The target is the hydrogenase maturation factor HypA.

Target sequence: MHELGVVIEVIKTVENFARKNQLTKIDTLVLQIGELSSMIPRYIQVCYPVAVDGTLLQNTKLEIEILPGNAICKDCNKVFNLIENKNQCPNCGSKDREILCGKEFMIKEIIACE

Starting binder sequence: QKILMVHLKLEKNKNKDGKDEYKARVKIIIRRDGIVRVKFFYTKTSSEERALAFLERILEFAKRQ

Folding the sequences together gives this model.
């Protein structure tokens, strides 16, 4: 599964950070995922318990923040949300658009104990 | 007792259209009463002024932690 490999790499990144900073327990990991990302939040949540088992993050809470997917219409310059408008400009009906945001996948916050 | 550490980076590159592109990153590490919070902030913009304003806003936020 594509999401499992990505989650494993996130865990390694957080573990390396924790070792460098002498952190003993990671309480919470917050990810930001754009709604246009190829990473599906539900699949990330399913993979997470399996991926963290036996790692420093075994008891770490996972939180996911979903970021909006916005585009600009190339025909009328209206800025609109792609998901809400089913990939079509609500002003002129055009499907010719440029994506401005919504493809993010990143660590937002780590909460830990020393 | 509170310890605050801030790491920031600003990069200037060319985007696919040959225009200036600025990527700004901030990492804030807050240690208080045995708890560590690490917050990551990122922006990408064609405007140097907006990138610098972003960094200043995050630094202001950090001062209030």

All structures and binding changes described here are predicted by computation rather than measured.

## Step 1: I29K + F40L

Binder I29 grazes target F17 and N21, while binder F40 rests against target I107, K108 and I110 and forms a backbone hydrogen bond with K108. With I29K + F40L, predicted affinity falls sharply, and the starting design remains the current lead. No reliable bound arrangement emerges. Losing the ring or placing a charge near F17 could each be responsible.

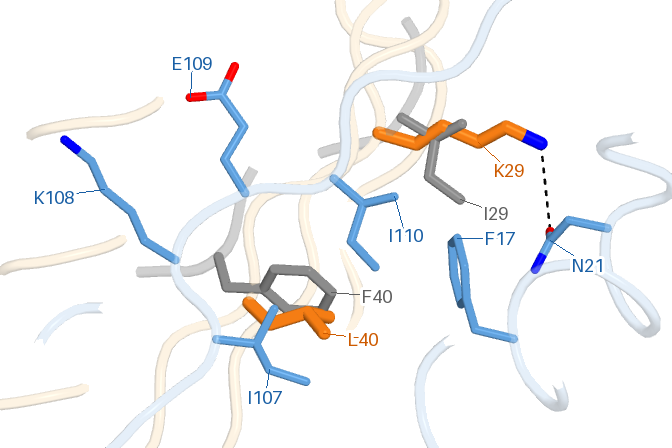
F40L and I29K near target F17, N21 and I107 to I110, with old side chains gray, new ones orange and target residues blue. Each close-up shows one of several predicted models, with close polar atoms joined by dashes; the text follows the consensus of the predictions, so the two can differ.

## Step 2: R31K + R37Y

Binder R31 forms a salt bridge with target E114; binder R37 forms one with target E109 and lies against I111. The R31K + R37Y variant looks like a wash in the model and is not kept. Lysine preserves the E114 bridge, tyrosine retains only the I111 contact, and binder K27 settles against target F17. The E109 bridge appears dispensable here.

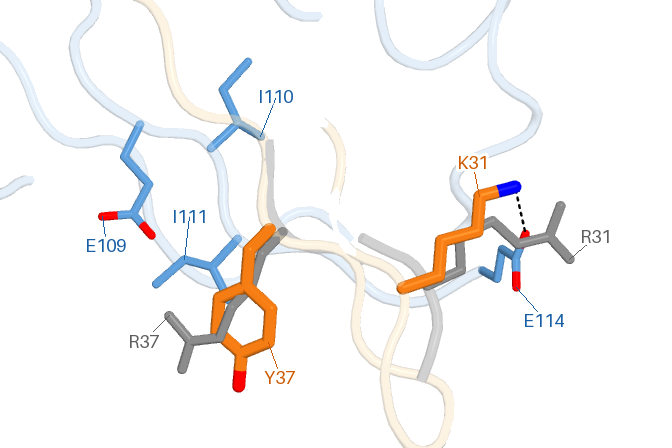
R37Y and R31K beside target E109, I110, I111 and E114.

## Step 3: I35F + F40E

Binder I35 brushes target I111, A112 and C113, and F40 covers target I107, K108 and I110. I35F + F40E renders the binder far less sticky in the prediction and is dropped. The complex cannot be placed with confidence. A carboxylate between two isoleucines is plausibly costly, though F35 may contribute.

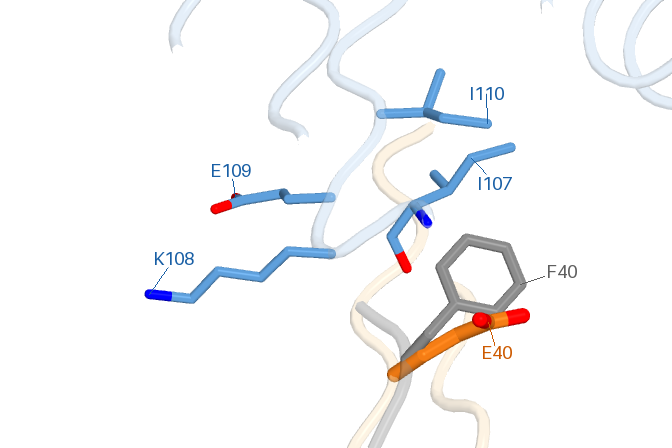
F40E laid onto the earlier design's pose, beside target I107 to I110.

## Step 4: K27M + I58K

Binder K27 only skims target F17, and I58, in the binder's helix, has no lasting target contact. Following K27M + I58K, computed affinity increases, and this variant becomes the current lead. M27 lies against F17, while K58 makes no steady contact. A flexible, nonpolar methionine suits an aromatic face, making it the likelier contributor, although neither replacement is tested alone.

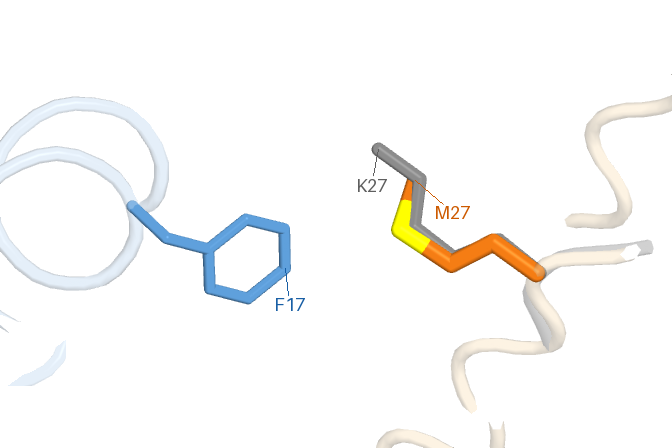
K27M beside target F17.

## Step 5: D17N + K39V

Binder D17 sits in a loop without steady target contact, and binder K39 leans on target E109. Applied to the current lead, D17N + K39V is predicted to be binding-neutral and is set aside. N17 stays unengaged, V39 still meets E109, and binder R37 shifts its packing from target I111 to E109. Position 39 apparently needs no positive charge.

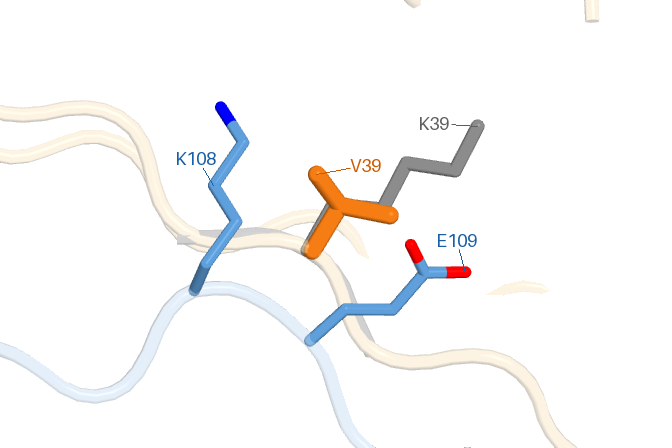
K39V beside target K108 and E109.

## Step 6: I29T + K39G

Binder I29 lightly touches target F17 and N21, and K39 rests on target E109. Where I29T + K39G is made, modelled affinity slips, so the lead stands. T29 loses steady contact, and G39 only grazes target K108 and E109. Binder F40 reaches target F17, but R31 loses a hydrogen bond to the backbone of target N21. Both replacements remove packing surface, and glycine may also loosen the strand.

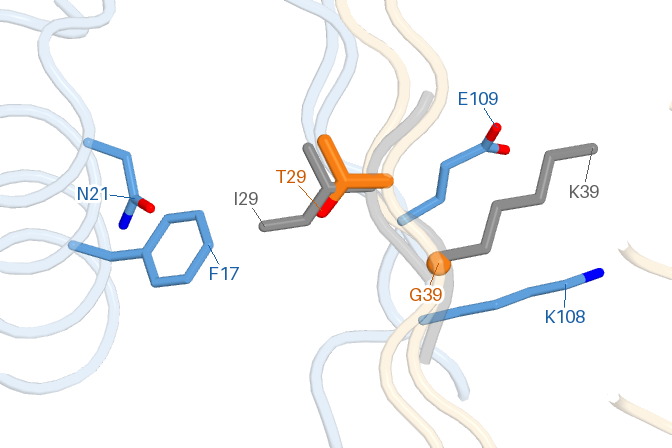
K39G and I29T near target F17, N21, K108 and E109.

## Step 7: I29V + Y42W

Binder I29 sits at the edge of target F17 and N21, while binder Y42 lies against target M106. Predicted affinity goes down with I29V + Y42W, and the pair is discarded. W42 keeps the M106 contact, but V29 falls away from the target. Isoleucine's extra reach may matter, or tryptophan may be too bulky.

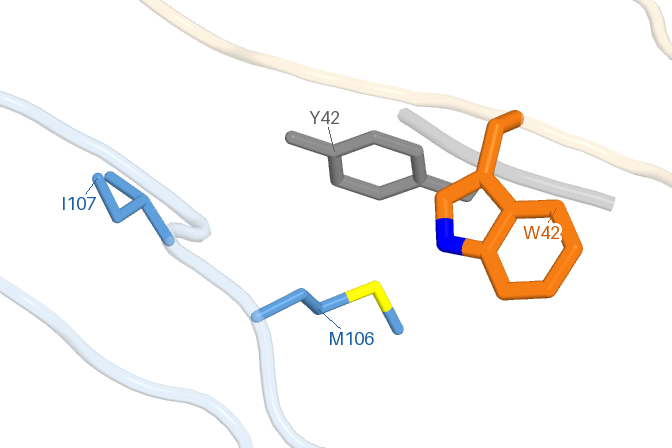
Y42W beside target M106 and I107.

## Step 8: V36Q + F40W

Binder V36 nestles against target L23 and E114 and pairs its backbone with A112; F40 spans target I107, K108 and I110. In the model, V36Q + F40W looks like a large setback and is not adopted. No dependable binding geometry is found. A polar amide beside L23 or an oversized ring at position 40 could disrupt the strand pairing.

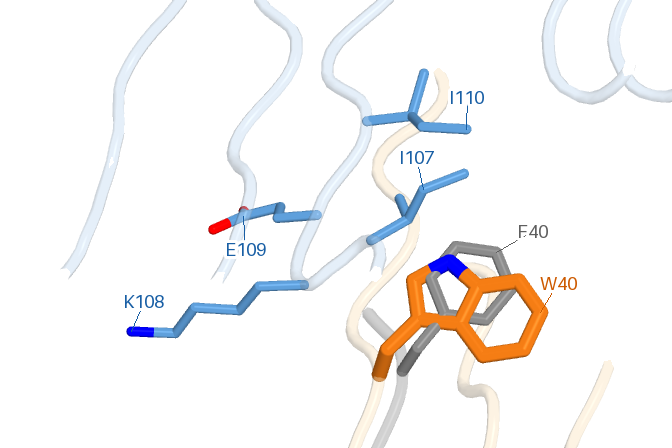
F40W laid onto the earlier design's pose, beside target I107 to I110.

## Step 9: I35L + Y42M

Binder I35 brushes target I111 and A112, and Y42 covers target M106. I35L + Y42M is expected to make the binder less sticky, leaving the lead unchanged. L35 packs more fully against I111, but M42 scarcely reaches M106. The loss may reflect the missing ring, or leucine's weaker preference for strands.

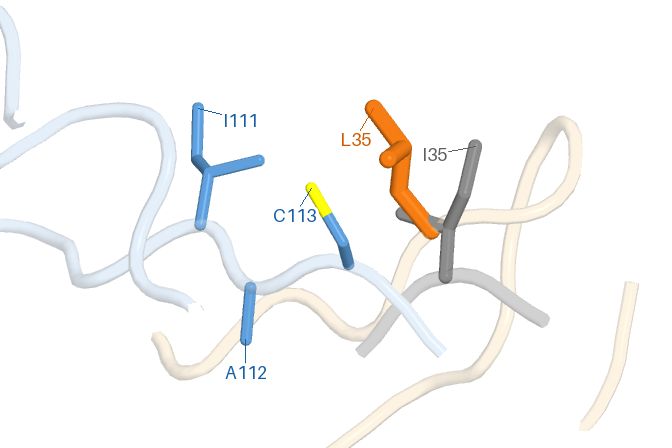
I35L beside target I111, A112 and C113.

## Step 10: M27K + I35M

Binder M27 rests on target F17, and I35 skims target I111 and A112. After M27K + I35M, computed affinity decreases, and the lead is retained. K27 still meets F17, M35 reaches target D27, I111 and C113, and binder K39 forms a salt bridge with target E109. However, two hydrogen bonds disappear: binder R31 to the target N21 backbone, and binder G34 to the target E114 backbone. These losses, or the returning lysine, may outweigh the added contacts.

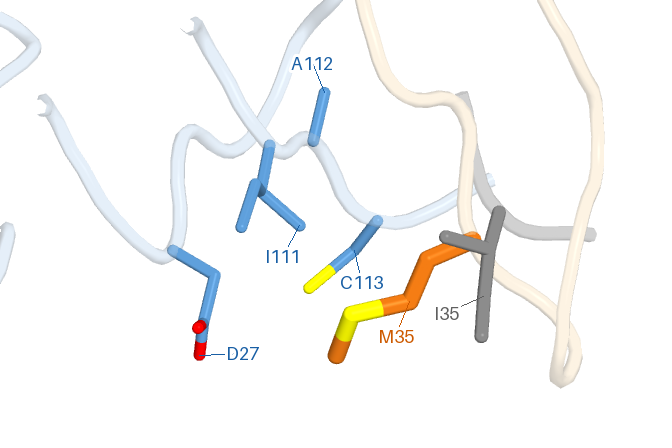
I35M beside target D27, I111, A112 and C113.

## Step 11: I35R + F40M

Binder I35 has slight contact with target I111 and A112, whereas F40 packs broadly across target I107, K108 and I110. I35R + F40M is predicted to disfavor binding strongly and is dropped. R35 gains a salt bridge with target D27 and packs against I111. M40 keeps the backbone bond to K108 but packs only against I107, and the same R31 and G34 hydrogen bonds vanish. The new bridge seemingly cannot offset weakening at both ends of the paired strand.

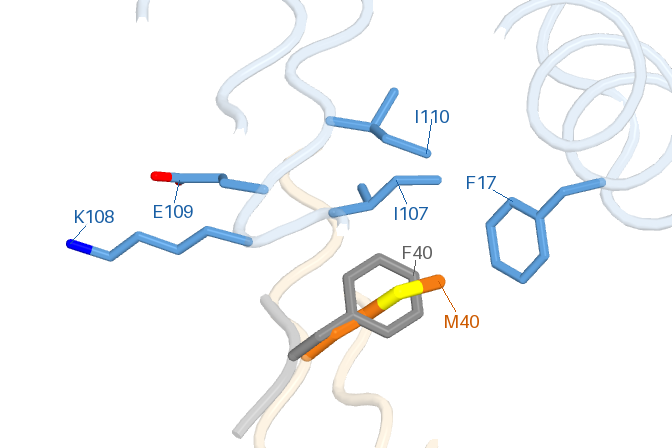
F40M beside target F17 and I107 to I110.

## Step 12: H7F + Y42F

Binder H7, on the first strand, makes no steady target contact, and Y42 lies on target M106. With H7F + Y42F, modelled affinity climbs, and this variant becomes the current lead. F42 keeps the M106 contact, and F7 remains unengaged, so the contacts do not explain the gain. Shedding the hydroxyl may suit the nonpolar methionine, or F7 may stabilize the binder's fold.

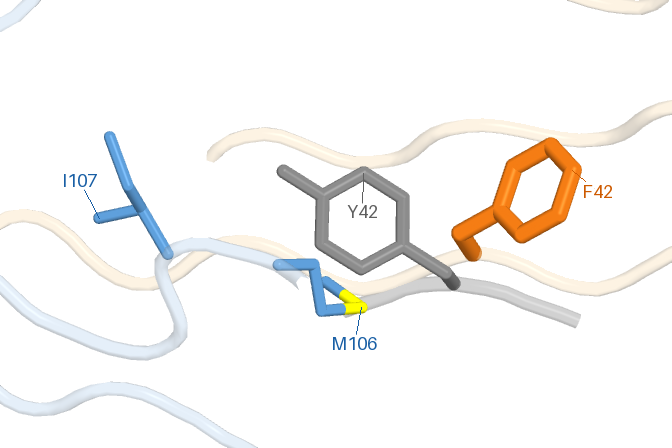
Y42F beside target M106 and I107.

## Step 13: R31K + G34K

Binder R31 forms its salt bridge with target E114, and G34, in a binder loop, hydrogen-bonds to the same residue backbone to backbone. Predicted affinity stays flat with R31K + G34K, which is not carried forward. K31 keeps the bridge and packs against E114, and K34 keeps the backbone bond, which probably explains the tolerance.

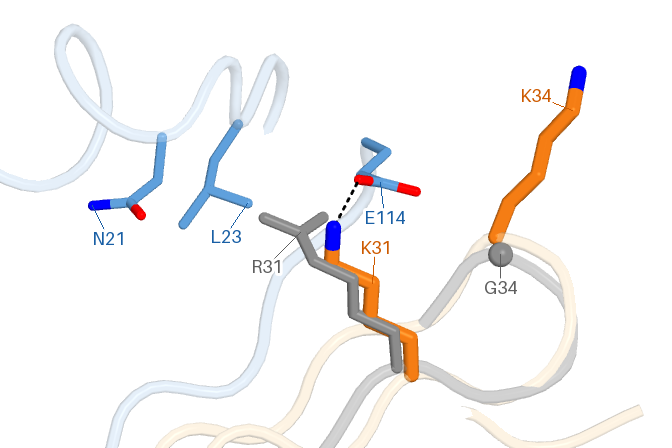
G34K and R31K near target N21, L23 and E114.

## Step 14: K39V + F61W

Binder K39 lies against target E109, while F61, in the binder's helix, has no lasting target contact. K39V + F61W looks about even in the model, and the lead stays. V39 holds the E109 contact, and W61 adds none. Binder F40 gains contact with target F17 and a hydrogen bond to K108, and binder F41 meets K108, but R37 leaves target I111. These shifts may cancel.

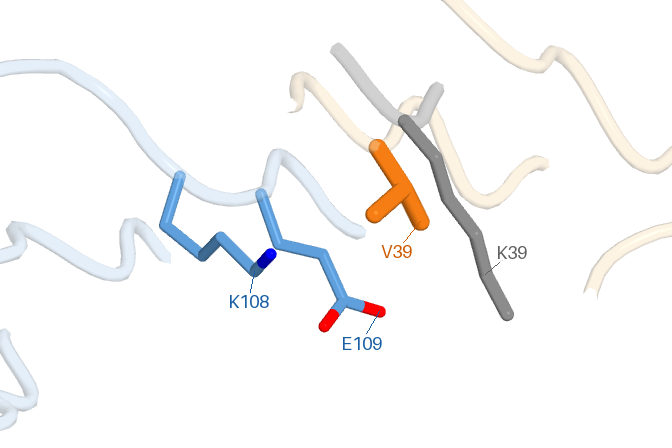
K39V beside target K108 and E109.

## Step 15: N15D + K39V

Binder N15 has no steady partner on the target, and K39 rests on target E109. N15D + K39V leaves the binder no more or less sticky in the prediction and is not kept. D15 makes no steady contact, and V39 meets E109. Again binder F40 and F41 gain packing on target F17 and K108, respectively, as R37 releases I111. Valine appears to be an even substitute at position 39.

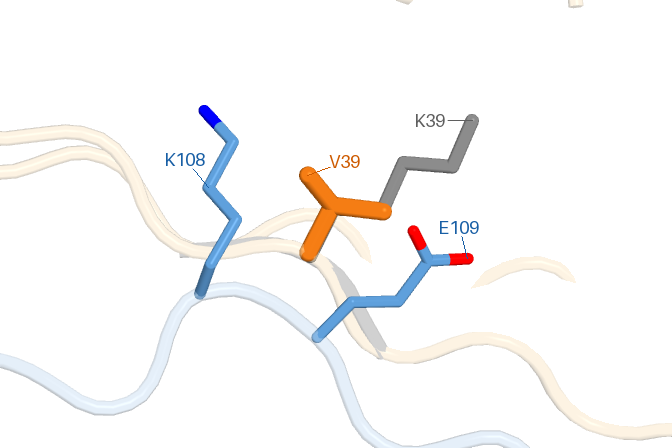
K39V next to target K108 and E109.

## Step 16: R31H + R37T

Binder R31 and R37 form salt bridges with target E114 and E109, respectively, and R37 also lies on I111. Following R31H + R37T, computed affinity decreases steeply, and the lead holds. H31 packs against and hydrogen-bonds to E114, and T37 touches E109, but both bridges are gone. Contact with I111 is lost, and binder F42 leaves target M106. Since step 2 tolerates losing the E109 bridge, the likelier cause is losing the E114 bridge as well, or the reduced packing.

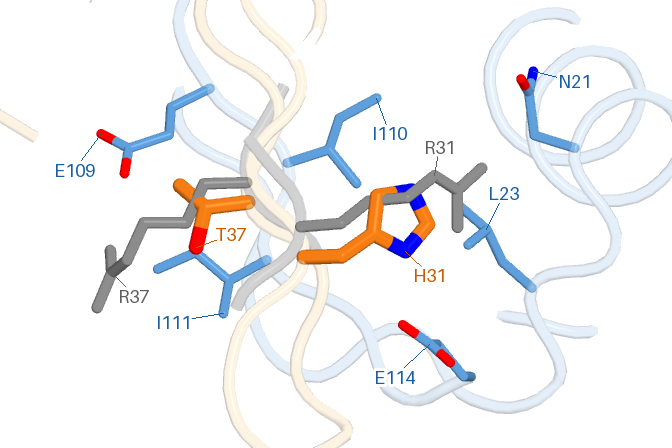
R37T and R31H near target N21, L23, E109 to I111 and E114.

## The final design

The best design is the lead from step 12, carrying H7F + K27M + Y42F + I58K. It is predicted to bind far better than the start, with a confidently modelled interface.

Final binder sequence: QKILMVFLKLEKNKNKDGKDEYKARVMIIIRRDGIVRVKFFFTKTSSEERALAFLERKLEFAKRQ

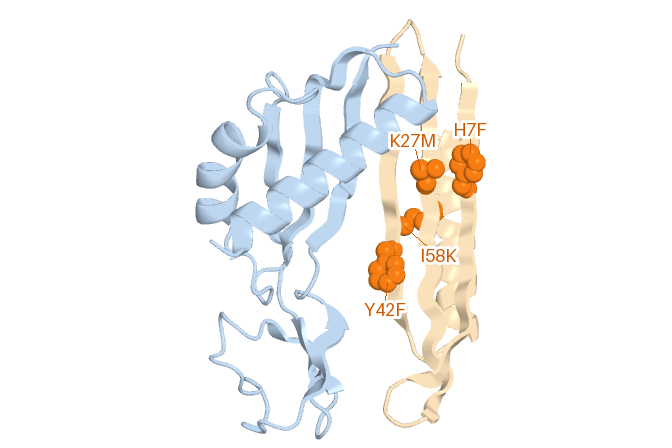
The final complex, with the target pale blue, the binder pale orange and side chains that differ from the start as orange spheres.

## What the target wants

The predictions favor a binder strand paired along the target's terminal strand, with backbone hydrogen bonds from binder positions 34, 36, 38 and 40 to target E114, A112, I110 and K108. Nonpolar side chains support this pairing: binder V36 against target L23, V38 and M27 against F17, F40 across I107 and I110, and F42 on M106.

The model also favors arginine or lysine at binder position 31, facing target E114. Position 37 accepts arginine or tyrosine, both long enough to reach target I111; position 39 accepts lysine or valine, and position 34 glycine or lysine.

Replacing F40 is the clearest thing to avoid, since every variant without it fares far worse in the predictions, though each carries a second replacement. With the same caveat, the results argue against replacing I29 or I35, making position 36 polar, putting glycine at 39, using tryptophan or methionine at 42, or giving up both salt bridges together.